# Shaping a minibinder for an Fe2OG dioxygenase domain protein

The target is an Fe2OG dioxygenase domain-containing protein from a Rhodospirillaceae bacterium. Its site combines an accessible strand, several hydrophobic side chains, and loops carrying prolines and polar residues.

Target sequence: MIYPFDDVMSEDKNNEIYNFLLNETQYSYGERDRPHHTPVGMVVELDGTDLGNYLRDVAISKFDKLDGLELQRSYVNLFLPNDRPYFHQDGDVFTCLFYITPQYDIDEGGETQFIVNNIIQGLPPRPARLVVFDGEMWHRATSYRSHPRLTAAVKFEKKK

Starting minibinder, 87 residues: MSEEEATVEVYTIKTKDGETLLILIYRKGDLVLTGRFINGTLYLTDADSGEEAEPIPLSEEEKRELREKPRETFKKFAERYLEERRR

This is the structural model for those sequences.
């Protein structure tokens, strides 16, 4: 249902990815809810990139049910302090979420929230954590209080 | 000995359409104010308010200052904002 894996890459590798994503990529805006609001989050697509391929391979190495499934999409979300993404479902996929931002403090927020039996349950955003979950689960990101939140998502189509 | 000096961190995010988003984070002790400057508009949010970011009116000179000296300019804006809300 929700499968967390810690330390899926070294601290040095995670920091390398973080600095690359902040300094050497170009972002698209997320959708606006209203015309005069800032977009909710920003996105970098990773399909076909070395980073996207690396993250896909890491996910498969940790969760063997992904082996043989087609990649739906891989991308990075950047959320700013006070961004408030809505709860949503990802669909008939396994969603693999990598927590990239290296700062970790429980009081900063940034957890991924899931609705489980009418209870909101949070998964803390430990750097170098991978979480694999059923894309039909209702979930949302929460922003950090005082710094950007970078996560990478790799979604695999479930076989029917 | 702890010190409550105010700091500003600036992140410069490049967009695919060629614009630049400035993310400006003022910290003083437990207080955090976040600024987002894109397309000539500054949006300011208090970390603790729970309210949506609000557009802050800036003169053309203030917009130029923010682009040229974002750290010190945003510190000034943040401290003015805090003074106006002090009670």
């Amino acid at each position: 249902m929700i499968y967390p894996f810690d330390d899926v890459m070294s601290e040095d590798k995670n920091n390398e990815i973080y600095n690359f994503l902040l300094n050497e990529t170009q972002y698209s805006y997320g959708e606006r809810d209203r015309p005069h609001h800032t977009p909710v989050g920003m996105v970098v697509e990773l399909d076909g990139t070395d980073l996207g391929n690396y993250l896909r391979d890491v996910a498969i190495s940790k969760f063997d049910k992904l082996d043989g499934l087609e990649l739906q999409r891989s991308y990075v979300n950047l959320f700013l302090p006070n961004d408030r993404p809505y709860f949503h479902q990802d669909g008939d996929v396994f969603t693999c979420l990598f927590y990239i931002t290296p700062q970790y403090d429980i009081d900063e927020g940034g957890e991924t929230q899931f609705i489980v039996n009418n209870i909101i349950q949070g998964l803390p955003p430990r750097p170098a954590r991978l979480v694999v979950f059923d894309g039909e689960m209702w979930h949302r990101a929460t922003s950090y209080r005082s710094h950007p939140r970078l996560t990478a998502a790799v979604k695999f189509e479930k076989k029917k | 000995m702890s010190e409550e000096e105010a700091t500003v961190e600036v992140y410069t995010i490049k967009t695919k359409d060629g614009e630049t988003l400035l993310i400006l984070i003022y910290r003083k002790g437990d207080l955090v104010l976040t600024g987002r400057f894109i397309n000539g508009t500054l949006y300011l949010t208090d970390a603790d308010s729970g309210e949506e970011a609000e557009p802050i009116p800036l003169s053309e000179e203030e917009k130029r200052e923010l682009r040229e000296k974002p750290r010190e300019t945003f510190k000034k804006f943040a401290e003015r904002y805090l003074e106006e809300r002090r009670r």

All structures and changes in binding described here are computed, not measured. Each candidate is compared with the parent sequence, the best design up to that point.

## I13V

What follows from shortening Ile13 in the binder's first strand? The substitution is computed to be unfavorable. Isoleucine rests against target Tyr27, Met42 and Leu78, whereas valine reaches only Tyr27. Being one carbon smaller, it probably leaves this hydrophobic patch underfilled.

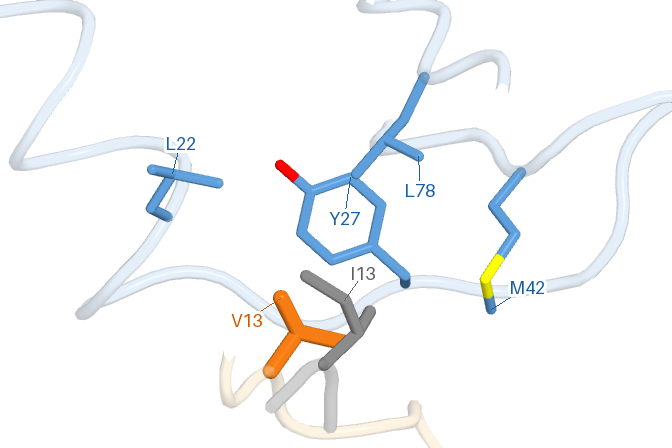
I13V, with the old side chain gray, the new one orange, and target Leu22, Tyr27, Met42 and Leu78 blue. Throughout, dashed lines are the polar contacts of just the one model drawn; some don't hold up in repeat predictions, and the text doesn't count them.

## L31F and D48T

How does the binder fare with phenylalanine in its third strand and threonine in a loop? It ranks far worse. In the parent sequence, Leu31 grazes target Arg145 and Asp48 forms a salt bridge with it. Losing that charge pair may contribute, but the candidate cannot be placed reliably on the target.

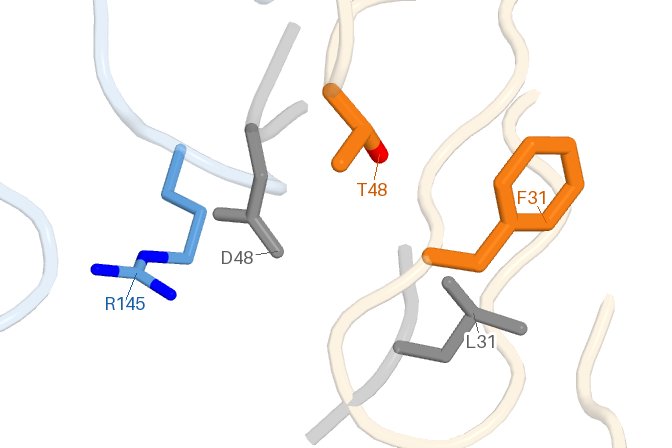
D48T and L31F beside target Arg145.

## I13W and K16N

What about tryptophan at binder position 13, with asparagine in the following loop? The pair is predicted to destabilize the complex greatly. No dependable binding geometry emerges. Tryptophan may overcrowd the patch that Ile13 fills, although replacing Lys16, which touches target Gln26 and bonds to Tyr27 through its backbone, could also matter.

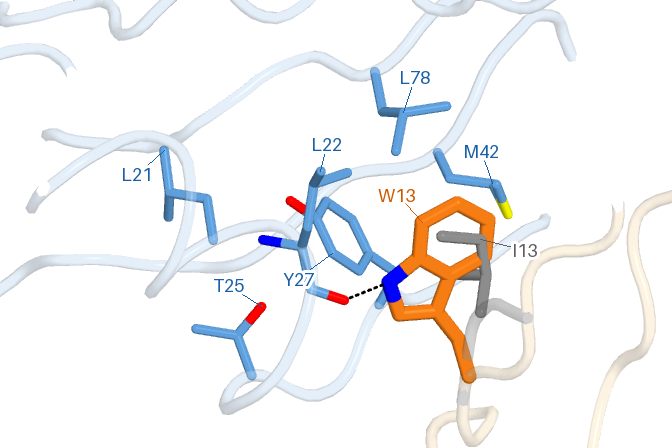
I13W among target Leu22, Tyr27, Met42 and Leu78.

## L21G and D48Q

What do glycine in the binder's second strand and glutamine at loop position 48 bring? This candidate ranks worse. Leu21's contact with target Met42 disappears, as does Asp48's salt bridge to target Arg145. Glycine has no side chain to pack and glutamine no charge to pair, and new contacts elsewhere apparently fail to compensate.

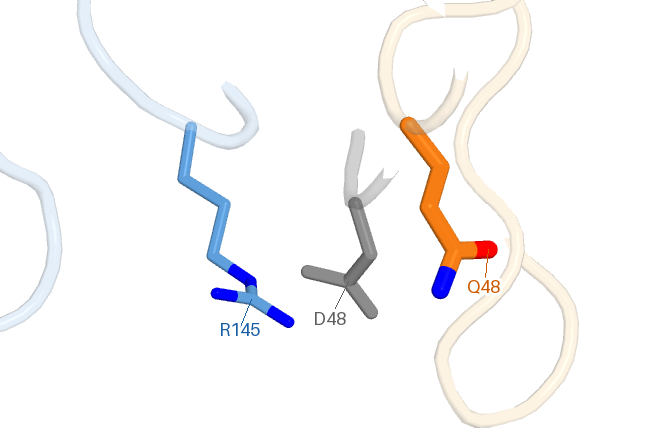
D48Q near target Arg145.

## T34V and K63A

How do valine in the binder's third strand and alanine in its helix compare? They are computed to be favorable, and both enter the parent sequence. Like threonine, Val34 sits against target Pro81, but exchanging a hydroxyl for a methyl plausibly suits that nonpolar ring. Binder Asp48 gains a backbone hydrogen bond to target Arg84, while binder Val32 loses target Arg145. Position 63 makes no lasting target contact, though its contribution cannot be excluded.

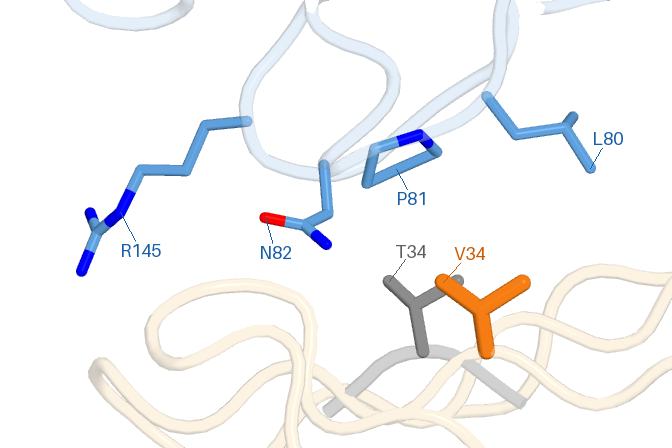
T34V with target Leu80, Pro81, Asn82 and Arg145.

## K14H and I25W

What happens with histidine in the binder's first strand and tryptophan in its second? The candidate ranks far worse, and its placement is uncertain. Ile25 nestles among target Pro81, Ser146, His147 and Pro148, where tryptophan may be too bulky. Lys14 bonds to target Tyr27 through its backbone, which histidine could in principle also do.

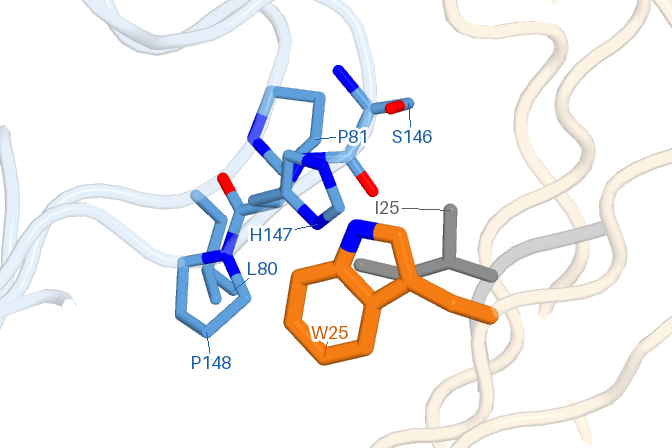
I25W amid target Leu80, Pro81, Ser146, His147 and Pro148.

## Y11H and L21A

What comes of smaller side chains at binder positions 11 and 21, in the first and second strands? They are computed to be strongly unfavorable. Tyr11 spans target Leu22 and Pro148, but histidine keeps only Leu22, and Ala21 falls short of target Met42. Binder Arg27 gains hydrogen bonds, which seemingly cannot replace the lost packing.

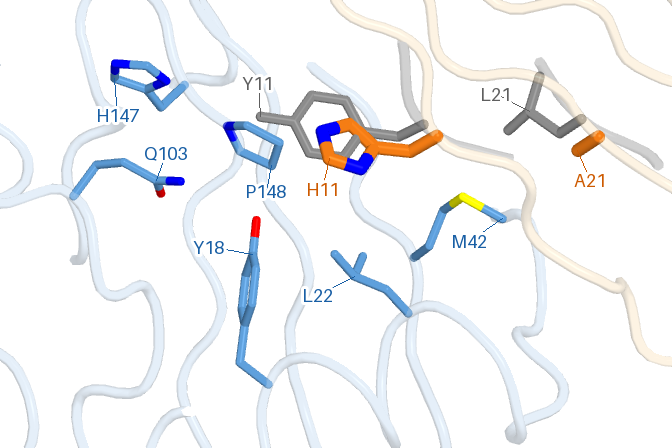
Y11H and L21A with target Tyr18, Leu22, Met42 and Pro148.

## Y11E

How does glutamate alone at binder position 11 fare? It is predicted to destabilize the complex severely. Where tyrosine lies against target Leu22 and Pro148, glutamate only brushes them and Tyr18. A charged carboxylate is probably a poor substitute for an aromatic ring on this nonpolar surface.

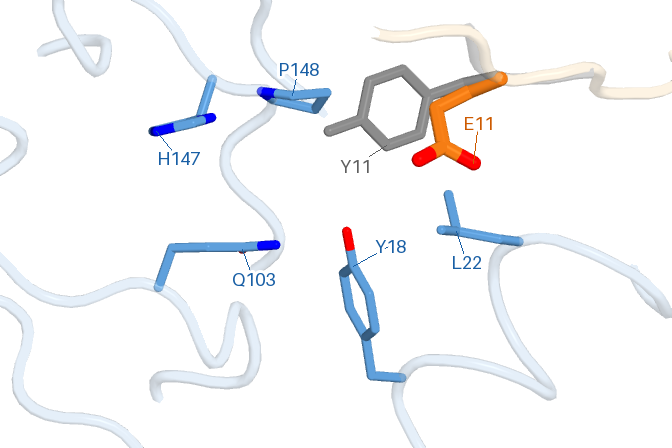
Y11E near target Tyr18, Leu22 and Pro148.

## I13Y and R36N

What if the binder takes tyrosine at 13 and asparagine at third-strand position 36? It ranks far worse. Tyr13 adds target Leu22 and Leu78 to the current Tyr27 contact, but Asn36 loses arginine's contact with target Leu80, and binder Asp48 loses its bond to target Arg84. Extra contacts at one position do not guarantee a better prediction, and either substitution could be responsible.

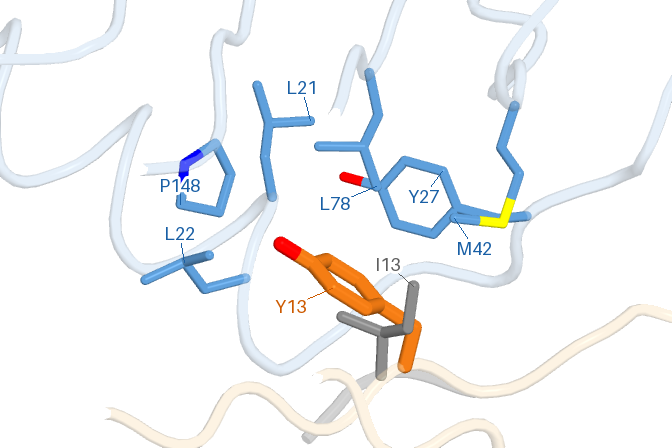
I13Y among target Leu22, Tyr27, Met42 and Leu78.

## L21F and V32L

What is the effect of enlarging two hydrophobic residues in the binder's second and third strands? It is computed to be unfavorable. Phe21 adds target Tyr29 to Met42, and Leu32 adds target Arg145 to Ser146. However, binder Ile25 loses target His147 and Pro148, suggesting that the added bulk disturbs neighboring packing.

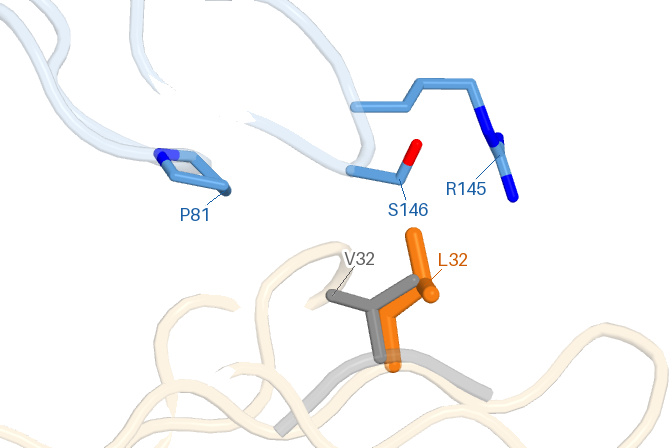
V32L beside target Pro81, Arg145 and Ser146.

## T15L and I25W

How does tryptophan at binder position 25 fare alongside leucine in the first strand? The candidate ranks far worse and yields no trustworthy bound arrangement. Thr15 only skims the target, whereas Ile25 is closely surrounded. Tryptophan is the likelier cause, given the same outcome with K14H, but it is not tested alone.

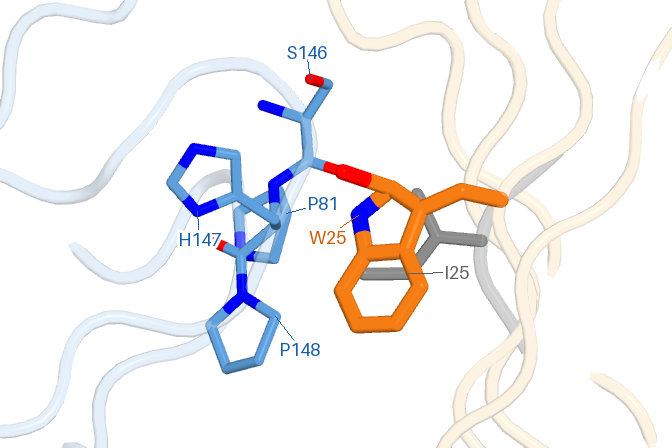
I25W with target Pro81, Ser146, His147 and Pro148.

## I25L and D46Y

What about leucine at binder position 25, with tyrosine in the fourth strand? Together they are computed to be highly unfavorable. Leu25 keeps target Pro148 but loses Pro81, Ser146 and His147, and nearby polar contacts also go. Position 46 merely grazes target Asn82 either way, so isoleucine's branching pattern may matter as well as its size.

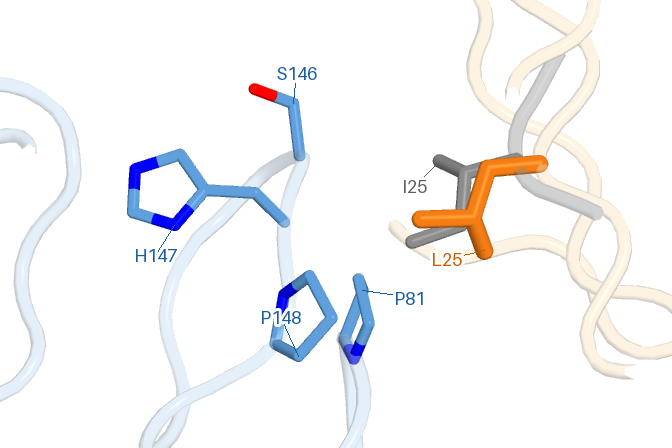
I25L beside target Pro81, Ser146, His147 and Pro148.

## R27K

Does exchanging one positive residue for another in the binder's second strand matter? The substitution is predicted to stabilize the complex and is carried forward. Arg27 forms a salt bridge with target Glu108 and a hydrogen bond with Ser146, but lies near the target's positive Arg145. Lys27 simply rests against Ser146. Relief of charge repulsion may outweigh the lost bonds.

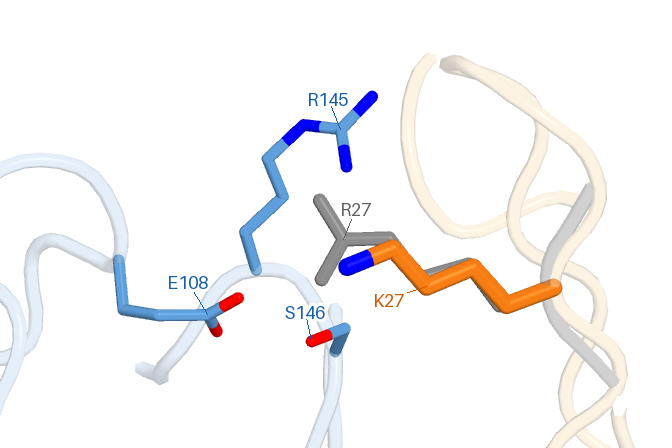
R27K with target Glu108, Arg145 and Ser146.

## I38T and A47K

What results from threonine in the binder's third strand and lysine at loop position 47? This candidate ranks worse. Lys47 retains alanine's contact with target Pro81 and adds a backbone hydrogen bond to Arg84, but brings positive charge against target Arg145, a plausible penalty. Position 38 stays at the fringe of target Tyr29.

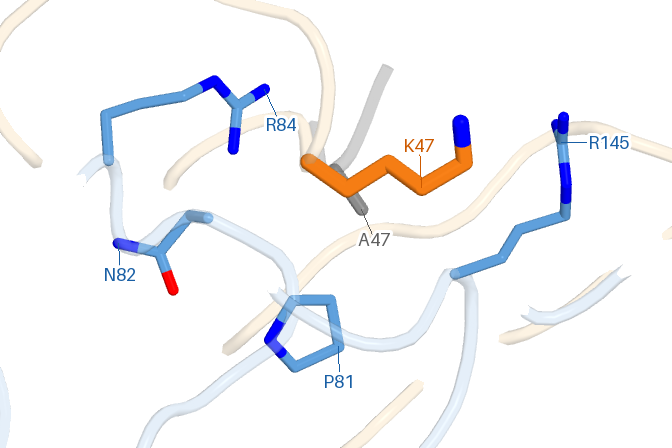
A47K near target Pro81, Asn82, Arg84 and Arg145.

## I25R and I38L

How does the binder respond to arginine at 25 and leucine at 38? The pair is predicted to destabilize the complex greatly. Arg25 bonds with target Glu108 and Ser146 but gives up Pro81, His147 and Pro148, while position 38 remains peripheral. The binder shifts and its Leu21 leaves target Met42, so the new salt bridge appears to cost hydrophobic fit.

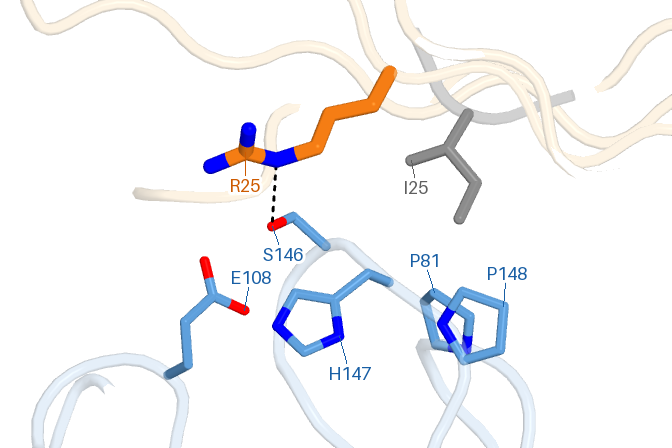
I25R among target Pro81, Glu108, Ser146, His147 and Pro148.

## K16Q and L21F

What do glutamine at binder loop position 16 and phenylalanine at 21 do together? They are computed to be unfavorable. Gln16 keeps target Gln26 and the backbone bond to Tyr27 but loses Ser28, while Phe21 still meets target Met42. The salt bridge to target Arg145 passes from binder Asp30 to Asp48. These modest changes do not clearly explain the result.

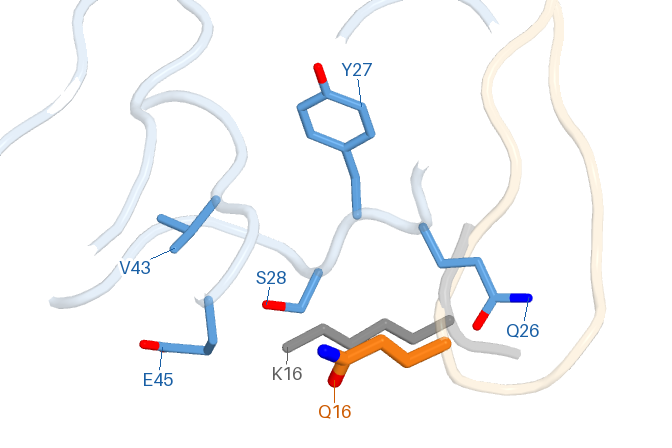
K16Q beside target Gln26, Tyr27 and Ser28.

## T15V and R36Q

How do valine at binder position 15 and glutamine at 36 fare? The candidate ranks better, and both substitutions are kept. Where threonine only skims the surface, nonpolar Val15 settles against target Tyr29. Gln36 gives up a salt bridge with target Asp83 but retains Leu80, which the shorter asparagine did not. Binder Val34 and Thr45 also gain contact with target Asn82, and binder Ala47 a backbone bond to target Arg84. Neither substitution can be credited alone.

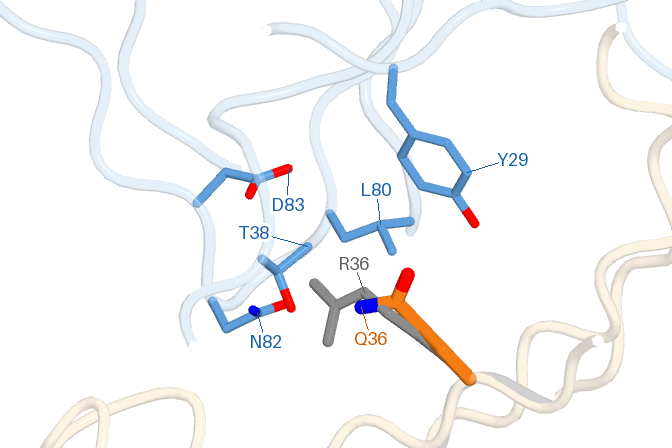
R36Q with target Tyr29, Leu80, Asn82 and Asp83.

## The resulting design

The best design carries T15V, R27K, T34V, R36Q and K63A, and ranks far better than the start in predicted binding.

Final sequence: MSEEEATVEVYTIKVKDGETLLILIYKKGDLVLVGQFINGTLYLTDADSGEEAEPIPLSEEEARELREKPRETFKKFAERYLEERRR

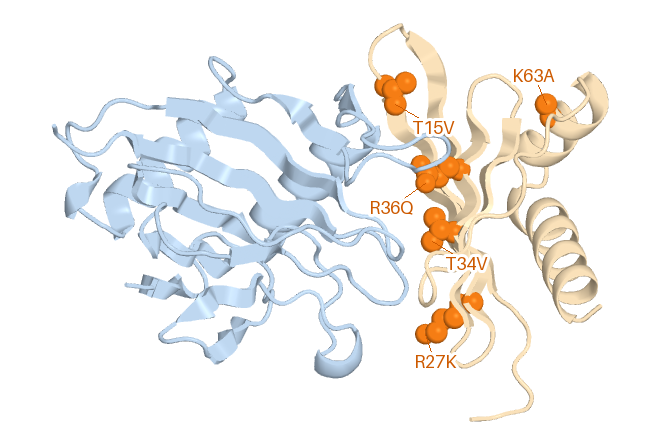
The final complex, with the target pale blue, the binder pale orange and the substituted side chains as orange spheres.

## What this target wants from a binder

The predictions favor a binder sheet with a closely fitted hydrophobic face, aligned by backbone hydrogen bonds from binder positions 14 and 16 to target Tyr27. Single substitutions support aromatic Tyr11 against target Leu22 and Pro148, and Ile13 against target Tyr27 and Met42. Paired substitutions suggest keeping Leu21 on target Met42 and Ile25 between target Pro81 and Pro148. They also favor valines at binder positions 15 and 34, facing target Tyr29 and Pro81, and a side chain at 36 long enough to reach target Leu80.

Near target Arg145, the predictions prefer lysine to arginine at binder position 27, and the best design keeps a small Ala47 and an acidic partner, Asp30. They argue against adding positive charge there, shrinking binder positions 11, 13 or 21, or placing large aromatic rings at 13, 21 or 25. A new salt bridge appears not to be worth the loss of well-fitted packing.